The surface of the target that the binder covers is built from several helices, a bit of strand and the loops beside them, and it mixes hydrophobic and aromatic side chains with charged ones. The target is a gamma-glutamylcyclotransferase AIG2-like domain-containing protein from a Flavobacteriales bacterium, possibly just one domain of it. The binder is a 63-residue helical miniprotein. All structures and binding effects here are computed predictions, not measurements.

Target sequence: MEYYFAYGSLMDLHFMKSLGVRYENPQSGKLFGYDFQVNVMDSFNRNYGYANVTLNNETHVEGILVEIPKIDLALLDAYEGYPELYSRRKLNIQCSGENKKLESWVYLGNLNCISKRNLKLSIIQKERIKEGFEFLSEGYQKKLLNLMSEE

Starting binder: DEETKEEIIKIAKKIIKVKMQALQDRIEEIEEEEESEKKEVKEQAEILKFLIEALRLISKILN

Co-folded model of the target and the binder:
């Protein structure tokens, strides 16, 4: 079993299950020293993009920590476009349920795929992110809703 | 060996299904754009639909 931290569209746990990922024990988690941004783009160079986490000492990213079989990382890799679009690293996640830090896989947009300007989330991605809101603090929900509101 | 081969085929089918979903998400994003009626955007969406169908056929062959 491996820990995986979902902060974007895979916070929709029904969607994660539909991809064949056998997640267990979902809980709220925080990634300190990072900020949520919509700045990953593919080769289309459009105004639409994907969720990312970028270093920022003053902020944190909230999301859902789950346990998955190690082989199911291949399914996450396939959906995230690893290694071309996203890389993955083990980072420490502060768990609300256990009041401790756990090392977890986190997908980060590759530097050559990061836009310097703000990109828009598609309707389907916004909907999937909102499906995970029950795991997020009210303040963080408002932060994400503000990011999604002007497009 | 045969057990290993069966495990590889099983995960490959799952990966194909995930890739098809990612392509479908991309099609929906392309069609969401204000300029979705432009010829270039429609051609991109049609290419992705063709790739999905190709992946579906490959998945059938693995059965």
């Amino acid at each position: 079993m491996e820990y995986y931290f979902a902060y974007g569209s895979l916070m929709d746990l029904h969607f994660m299950k539909s991809l064949g990922v056998r997640y267990e024990n979902p809980q709220s988690g925080k990634l300190f020293g990072y900020d949520f941004q919509v700045n990953v783009m593919d080769s289309f160079n459009r105004n639409y993009g994907y969720a990312n986490v970028t270093l920022n000492n003053e902020t944190h990213v909230e999301g859902i920590l789950v346990e998955i079989p190690k082989i199911d990382l291949a399914l996450l890799d396939a959906y995230e476009g690893y290694p071309e679009l996203y890389s993955r690293r083990k980072l420490n996640i502060q768990c609300s349920g256990e009041n401790k830090k756990l090392e977890s896989w986190v997908y980060l947009g590759n530097l050559n795929c990061i836009s310097k300007r703000n990109l828009k989330l598609s309707i389907i991605q916004k909907e999937r992110i909102k499906e995970g809101f029950e795991f997020l603090s009210e303040g963080y929900q408002k932060k994400l809703l503000n990011l999604m509101s002007e497009e | 060996d045969e057990e290993t081969k069966e495990e590889i085929i099983k995960i490959a089918k799952k990966i194909i299904k995930v890739k098809m979903q990612a392509l479908q998400d991309r099609i929906e994003e392309i069609e969401e754009e204000e300029e979705s009626e432009k010829k270039e955007v429609k051609e991109q969406a049609e290419i992705l639909k063709f790739l999905i169908e190709a992946l579906r056929l490959i998945s059938k062959i693995l059965n």

The binder's first helix runs from the target's Ile71 and Leu75, past Leu19 and Tyr79, to Tyr48 and Tyr50. Each trial makes several replacements in the parent, the best design so far. Replaced residues always belong to the binder, and the partners they touch belong to the target.

Trial 1 makes R26F, E28D, E29R and E33K. In the parent, Arg26 forms a salt bridge with Asp42 and rests on Phe44, Glu28 grazes Ile124, Glu29 hydrogen-bonds to Tyr50, Ser122 and Gln125, and Glu33 lies against Tyr48. The calculation disfavors the set. Arg29 takes over the bridge to Asp42 and Phe26 touches Asp42 and Phe44, but Asp28 and Lys33 find no steady partner. Relocating the bridge may not make up for the contacts lost.

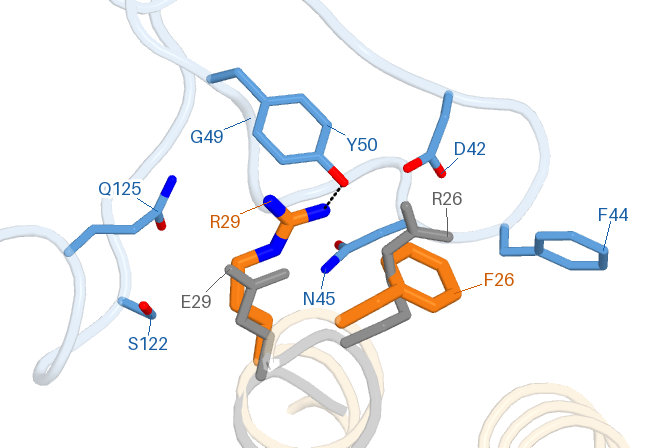
E29R and R26F near the target's Asp42, Phe44 and Tyr50, with old side chains gray, new ones orange and target residues blue. Only one of the repeated predictions is pictured each time, with dashes for its possible hydrogen bonds; some don't hold up in repeat predictions, and the text doesn't count them.

Trial 2 combines V18L, D25N, R26G and E29Q. Val18 nestles among Leu19, Leu75, Ala78 and Tyr79, Asp25 bonds to Tyr79 and Arg128, and Arg26 and Glu29 hold Asp42 and Tyr50 respectively. This variant is strongly disfavored, and cannot be placed reliably on the target. Removing the charges behind both salt bridges while enlarging an enclosed side chain could explain it.

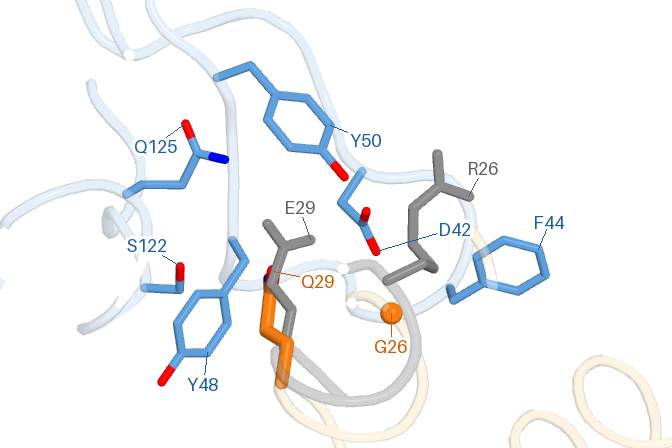
E29Q and R26G beside the target's Asp42, Phe44 and Tyr50.

Trial 3 pairs I15V, at a residue that brushes Ala74, Leu75 and Ala78, with D25W, at the partner of Tyr79 and Arg128. The calculation comes down heavily against it. No dependable binding mode emerges. Valine is a small change, so suspicion falls on tryptophan, which is bulky and cannot form the salt bridge.

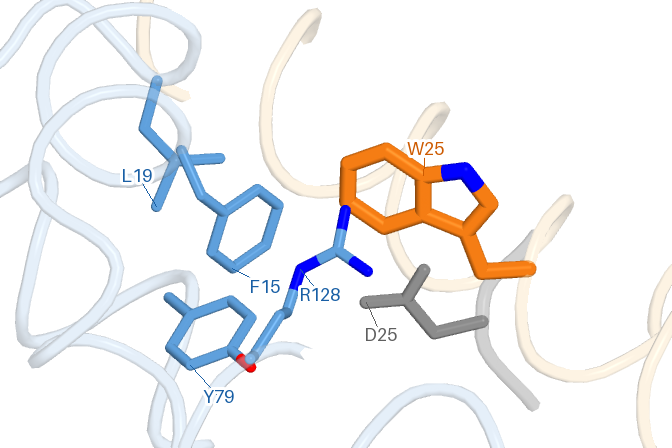
D25W with the target's Tyr79 and Arg128.

Trial 4 introduces I11A, R26L and I30Y. Ile11 covers Ile71 and Leu75, Arg26 meets Asp42 and Phe44, and Ile30 just reaches Arg46. The result is strongly disfavored, with the binder's position left uncertain. Alanine offers less hydrophobic surface and leucine no charge, which may loosen two distant parts of the helix at once.

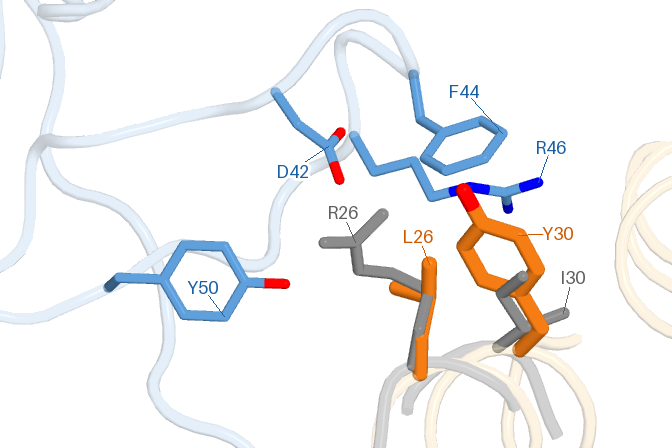
R26L and I30Y, laid onto the parent's pose, near the target's Asp42, Phe44 and Arg46.

Trial 5 brings K17R, Q21H, D25L and R26G. Lys17 skims Ser18, Gln21 lies on Phe15 and Leu19, and Asp25 and Arg26 bridge to Arg128 and Asp42. The calculation disfavors this by a wide margin and finds no trustworthy complex. As in trial 2, both bridging residues are gone, and glycine probably destabilizes the helix.

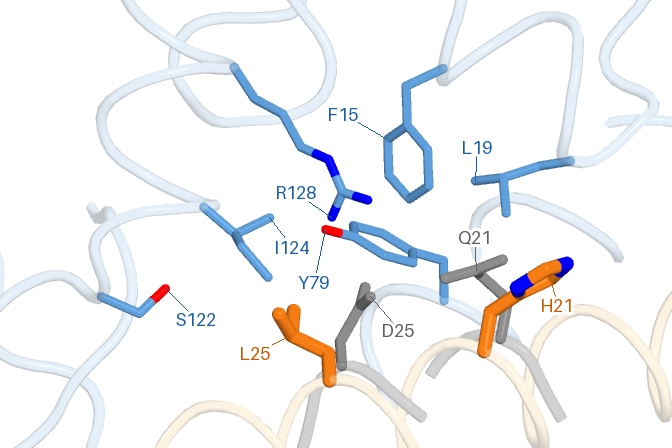
D25L and Q21H among the target's Phe15, Leu19, Tyr79 and Arg128.

Trial 6 tests I15R and V18Y, neighbors on one face of the helix that both meet Leu75 and Ala78, Ile15 only lightly. The pair is strongly disfavored. There is no reliable structure to inspect, but a tyrosine ring and a long charged chain seem poor fits for a hydrophobic patch that accommodates valine.

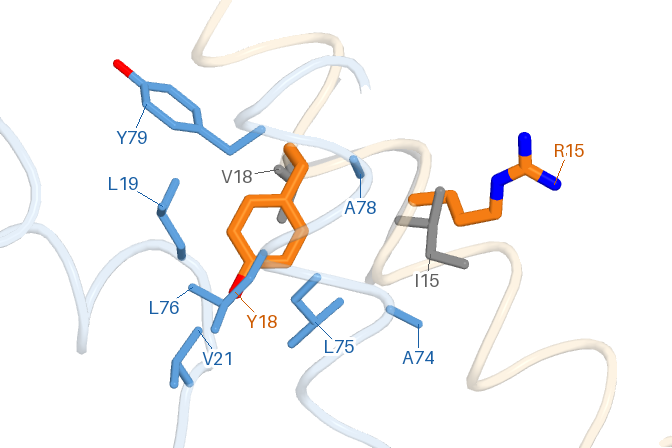
V18Y and I15R, overlaid on the parent's pose, by the target's Leu19, Leu75, Ala78 and Tyr79.

Trial 7 makes D25S and R26K, changing the partners of Arg128 and Asp42. The calculation disfavors the variant. Ser25 keeps a hydrogen bond to Arg128 but none to Tyr79, and Lys26 only grazes Asp42, Phe44 and Tyr50. Nearby contacts rearrange, with the binder's Glu29 losing its bond to Tyr50. A neutral hydrogen bond is probably a weak substitute for a charge pair, though either replacement could contribute.

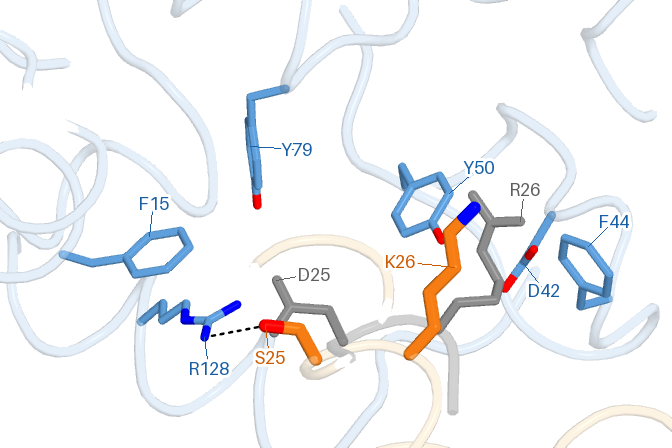
D25S and R26K with the target's Asp42, Tyr79 and Arg128.

Trial 8 combines I11L, Q21R, E29K and E33K. The parent's residues touch, in turn, Ile71 and Leu75; Phe15 and Leu19; Tyr50, Ser122 and Gln125; and Tyr48. This set is disfavored too. Leu11 retains Ile71, Lys29 bridges to Asp42, and Lys33 leaves Tyr48. Arg21 keeps the old packing but comes close to the target's Arg128, so repulsion may offset the new bridge.

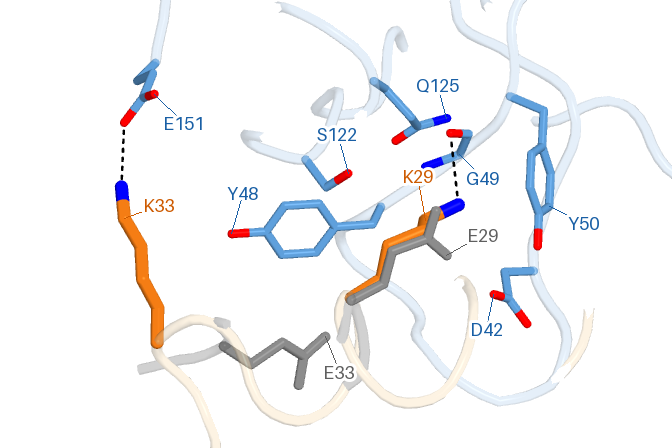
E29K and E33K near the target's Asp42, Tyr48 and Tyr50.

Trial 9 pairs I11L, at the contact with Ile71 and Leu75, with E29I, at the hydrogen-bonding partner of Tyr50, Ser122 and Gln125. The calculation favors it, and it becomes the parent. Leu11 touches Ile71, and Ile29 settles against Tyr48 and Tyr50. The binder's Ile30 also gains Phe44, Glu33 gains Asn47 and Glu34 bridges to Lys120, while Glu32 loses a bond to Tyr48. Covering aromatic rings may be worth more than the glutamate's hydrogen bonds, although E29I is not tested alone.

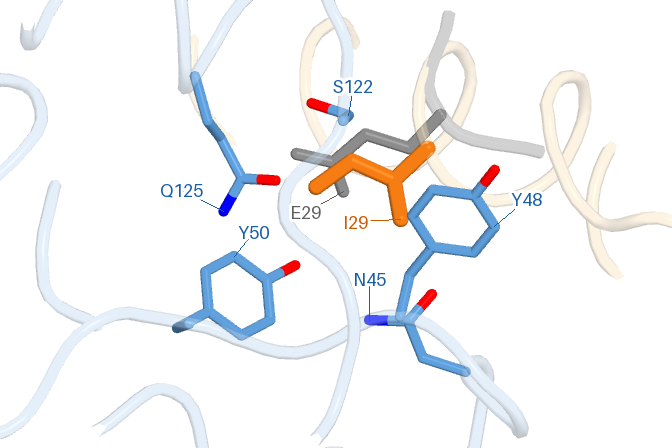
E29I beside the target's Tyr48, Tyr50 and Ser122.

Trial 10 introduces K14V, K19I, I29F and E33Y. Lys14 sits near the like-charged Arg22, Lys19 touches Ala78 and bonds to its backbone, Ile29 meets Tyr48 and Tyr50, and Glu33 engages Asn47 and Tyr48. The variant is heavily disfavored, and its placement is unresolved. Two added rings might crowd the target's tyrosines, but no contacts are available to confirm this.

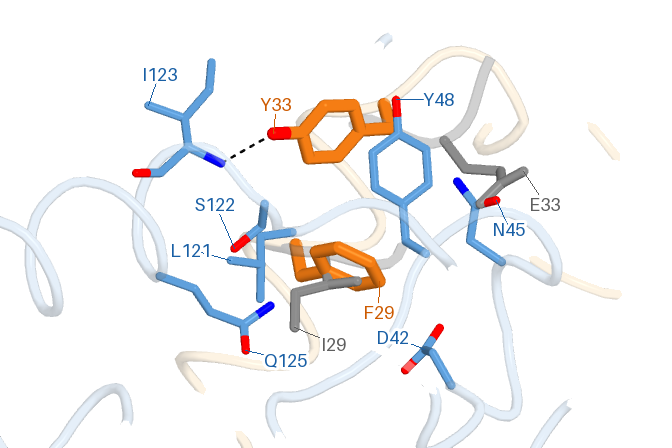
I29F and E33Y around the target's Asn45, Tyr48 and Ser122.

Trial 11 makes K14R, A22V and E33S. Lys14 is near Arg22, Ala22 touches Tyr79, and Glu33 lies against Asn47 and Tyr48. Favored by the calculation, all three pass into the parent. Arg14 remains near Arg22 but now bridges to Asp72, bonds to the Gly20 backbone and lies on Leu75. Val22 keeps Tyr79, and Ser33 keeps Tyr48. Arginine's reach and broad charged end plausibly help, outweighing the lost bridges to Asp42 and Lys120 and the lost bond from the binder's Asp25 to Tyr79.

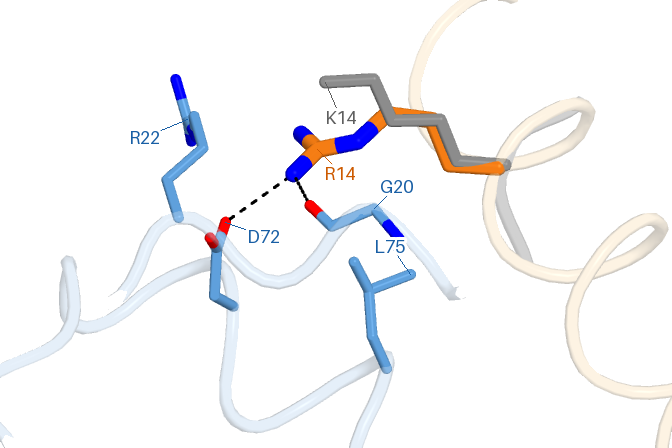
K14R with the target's Gly20, Arg22, Asp72 and Leu75.

Trial 12 tests L11M, K17Q, K19M and D25I. Leu11 touches Ile71, Lys17 and Lys19 bond to the backbones of Ser18 and Ala78, and Asp25 pairs with Arg128. The calculation prefers the parent. Met11 adds Leu75 and Ile25 rests on Tyr79, but Gln17 hardly reaches Ser18 and Met19 has no steady partner. The extra packing apparently does not repay the lost polar bonds.

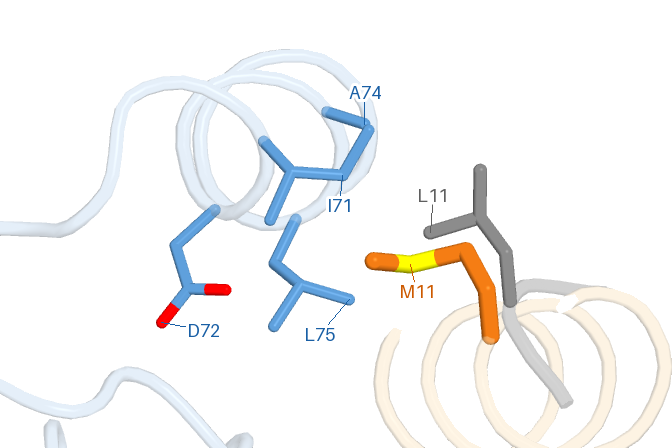
L11M near the target's Ile71 and Leu75.

Trial 13 brings L11D, R14H, E32D and E34Y. Leu11 meets Ile71, Arg14 holds Asp72 and Gly20, Glu32 engages Tyr48, Ser122 and Ile123, and Glu34 has no lasting contact. This is strongly disfavored, with no credible docked structure. Aspartate puts a charge at a hydrophobic contact, and the shorter side chains at 14 and 32 may fall short of their partners.

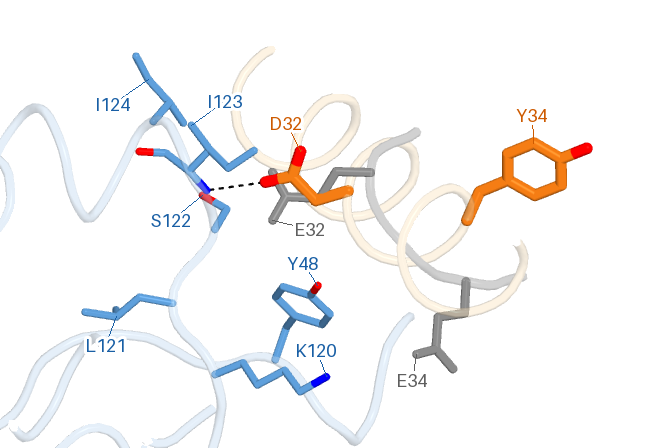
E32D and E34Y by the target's Tyr48, Lys120 and Ile123.

Trial 14 combines I15W, D25W, R26M and E32W. Ile15 brushes the patch around Leu75, Asp25 pairs with Arg128, Arg26 rests on Phe44, and Glu32 bonds to Tyr48 and the Ile123 backbone. The calculation strongly disfavors it and leaves the arrangement in doubt. Three tryptophans probably add too much bulk while displacing useful acidic groups.

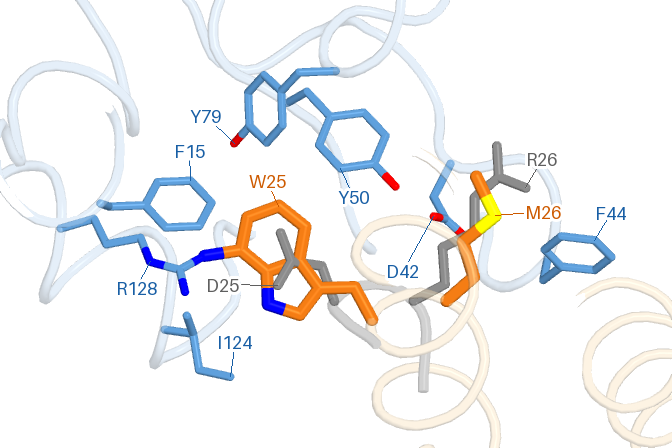
D25W and R26M near the target's Asp42, Phe44, Tyr79 and Arg128.

Trial 15 pairs V18M with K19M. Val18 sits among Leu19, Leu75, Ala78 and Tyr79, and Lys19 holds Ala78. Here the calculation is sharply unfavorable, yielding no dependable complex. Since K19M left the complex intact in trial 12, the likelier cause is a long methionine in the space that valine fills.

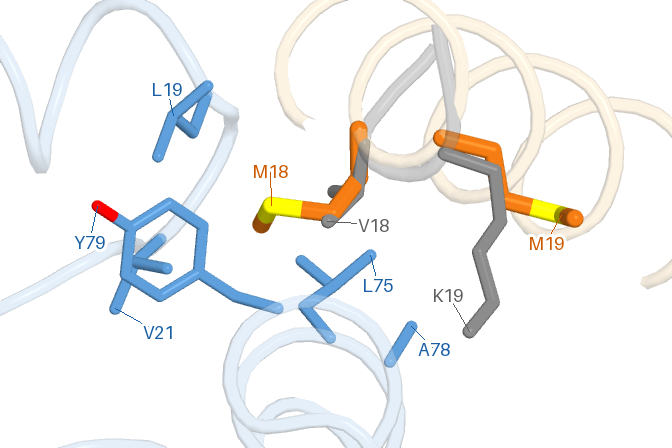
V18M and K19M with the target's Leu19, Leu75, Ala78 and Tyr79.

Trial 16 makes I15V, K19L, R26K and E35D. Ile15 lightly touches Ala74, Leu75 and Ala78, Lys19 bonds to Ala78, Arg26 rests on Phe44, and Glu35 is free of the target. The calculation favors this set, which becomes the parent. Val15 and Asp35 behave like their predecessors, and the binder's Leu19 keeps Ala78 without the hydrogen bond. Lys26 restores the Asp42 bridge while keeping Phe44. That may be the gain, but the same lysine made no bridge in trial 7, so its value seems to depend on its neighbors.

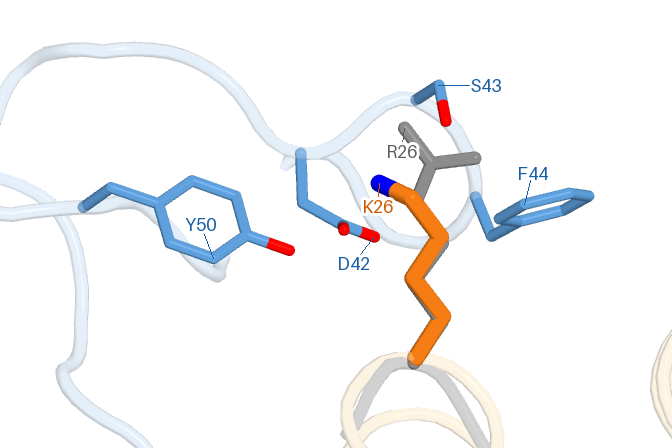
R26K beside the target's Asp42 and Phe44.

Trial 17 tests Q21I, V41G and E53A. Gln21 lies on Phe15 and Leu19, while Val41 and Glu53, in the second helix, have no steady target partners. The calculation is essentially indifferent, so the parent stays. Ile21 covers the same residues, and Gly41 and Ala53 remain unengaged, suggesting that position 21 needs packing more than an amide.

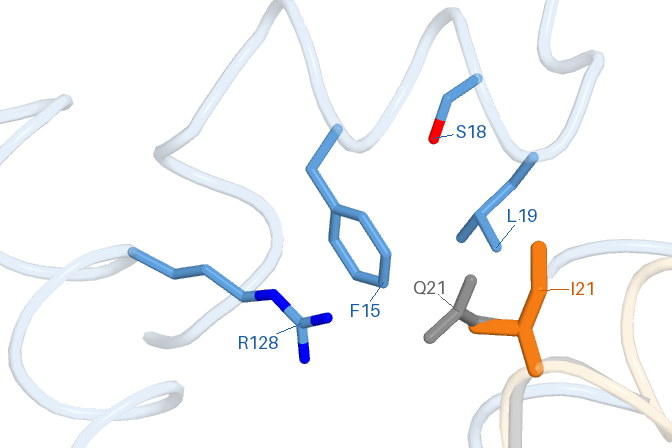
Q21I with the target's Phe15 and Leu19.

Trial 18 introduces V18P, Q21N, I29L and E34R. Val18 occupies its hydrophobic patch, Gln21 meets Phe15 and Leu19, Ile29 touches Asp42, Tyr48 and Tyr50, and Glu34 grazes Lys120. The set is strongly disfavored. Pro18 loses Ala78, Asn21 adds Tyr79, Leu29 trades Tyr50 for Asn45, and Arg34 has no steady contact. Proline probably strains the helix, and leaving Tyr50 may add to the cost.

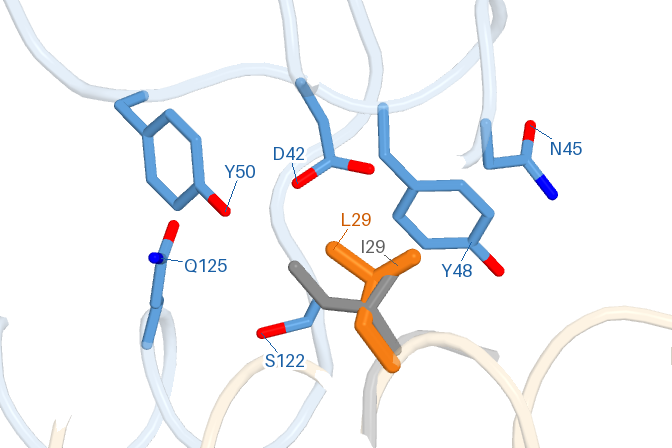
I29L near the target's Asn45, Tyr48 and Tyr50.

The best design is the one from trial 16, carrying I11L, K14R, I15V, K19L, A22V, R26K, E29I, E33S and E35D. The calculation favors it greatly over the start and models its interface with confidence.

Final binder: DEETKEEIIKLAKRVIKVLMQVLQDKIEIIEESEDSEKKEVKEQAEILKFLIEALRLISKILN

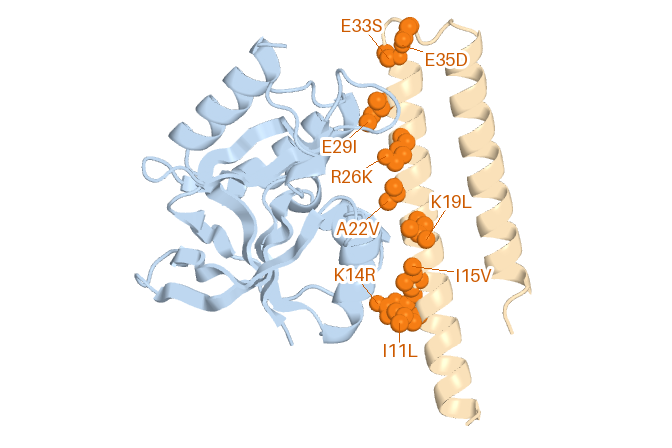
The final complex, with the target pale blue, the binder pale orange and side chains that differ from the start as orange spheres.

For this target, the predictions favor a helix with modestly sized hydrophobic side chains and well-placed charges, though grouped replacements make each preference an inference. The binder's Val18 fits among the target's Leu19, Leu75, Ala78 and Tyr79, and every variant that changes it is strongly disfavored. Around it, the binder's Leu11, Leu19 and Val22 cover Ile71, Ala78 and Tyr79 respectively, and either glutamine or isoleucine serves at 21. Farther along, isoleucine at 29 suits the target's Tyr48 and Tyr50, while the binder's Ile30, Gln44 and Leu48 gather around Phe44.

The favored charges on the binder are arginine at 14 for the target's Asp72, aspartate at 25 for Arg128, lysine at 26 for Asp42, and glutamate at 32 for Tyr48 and the Ile123 backbone. The predictions argue against removing the acid at 25, placing a positive charge at 21 or 29, crowding the interface with large aromatic rings, and putting glycine or proline in the binding helix.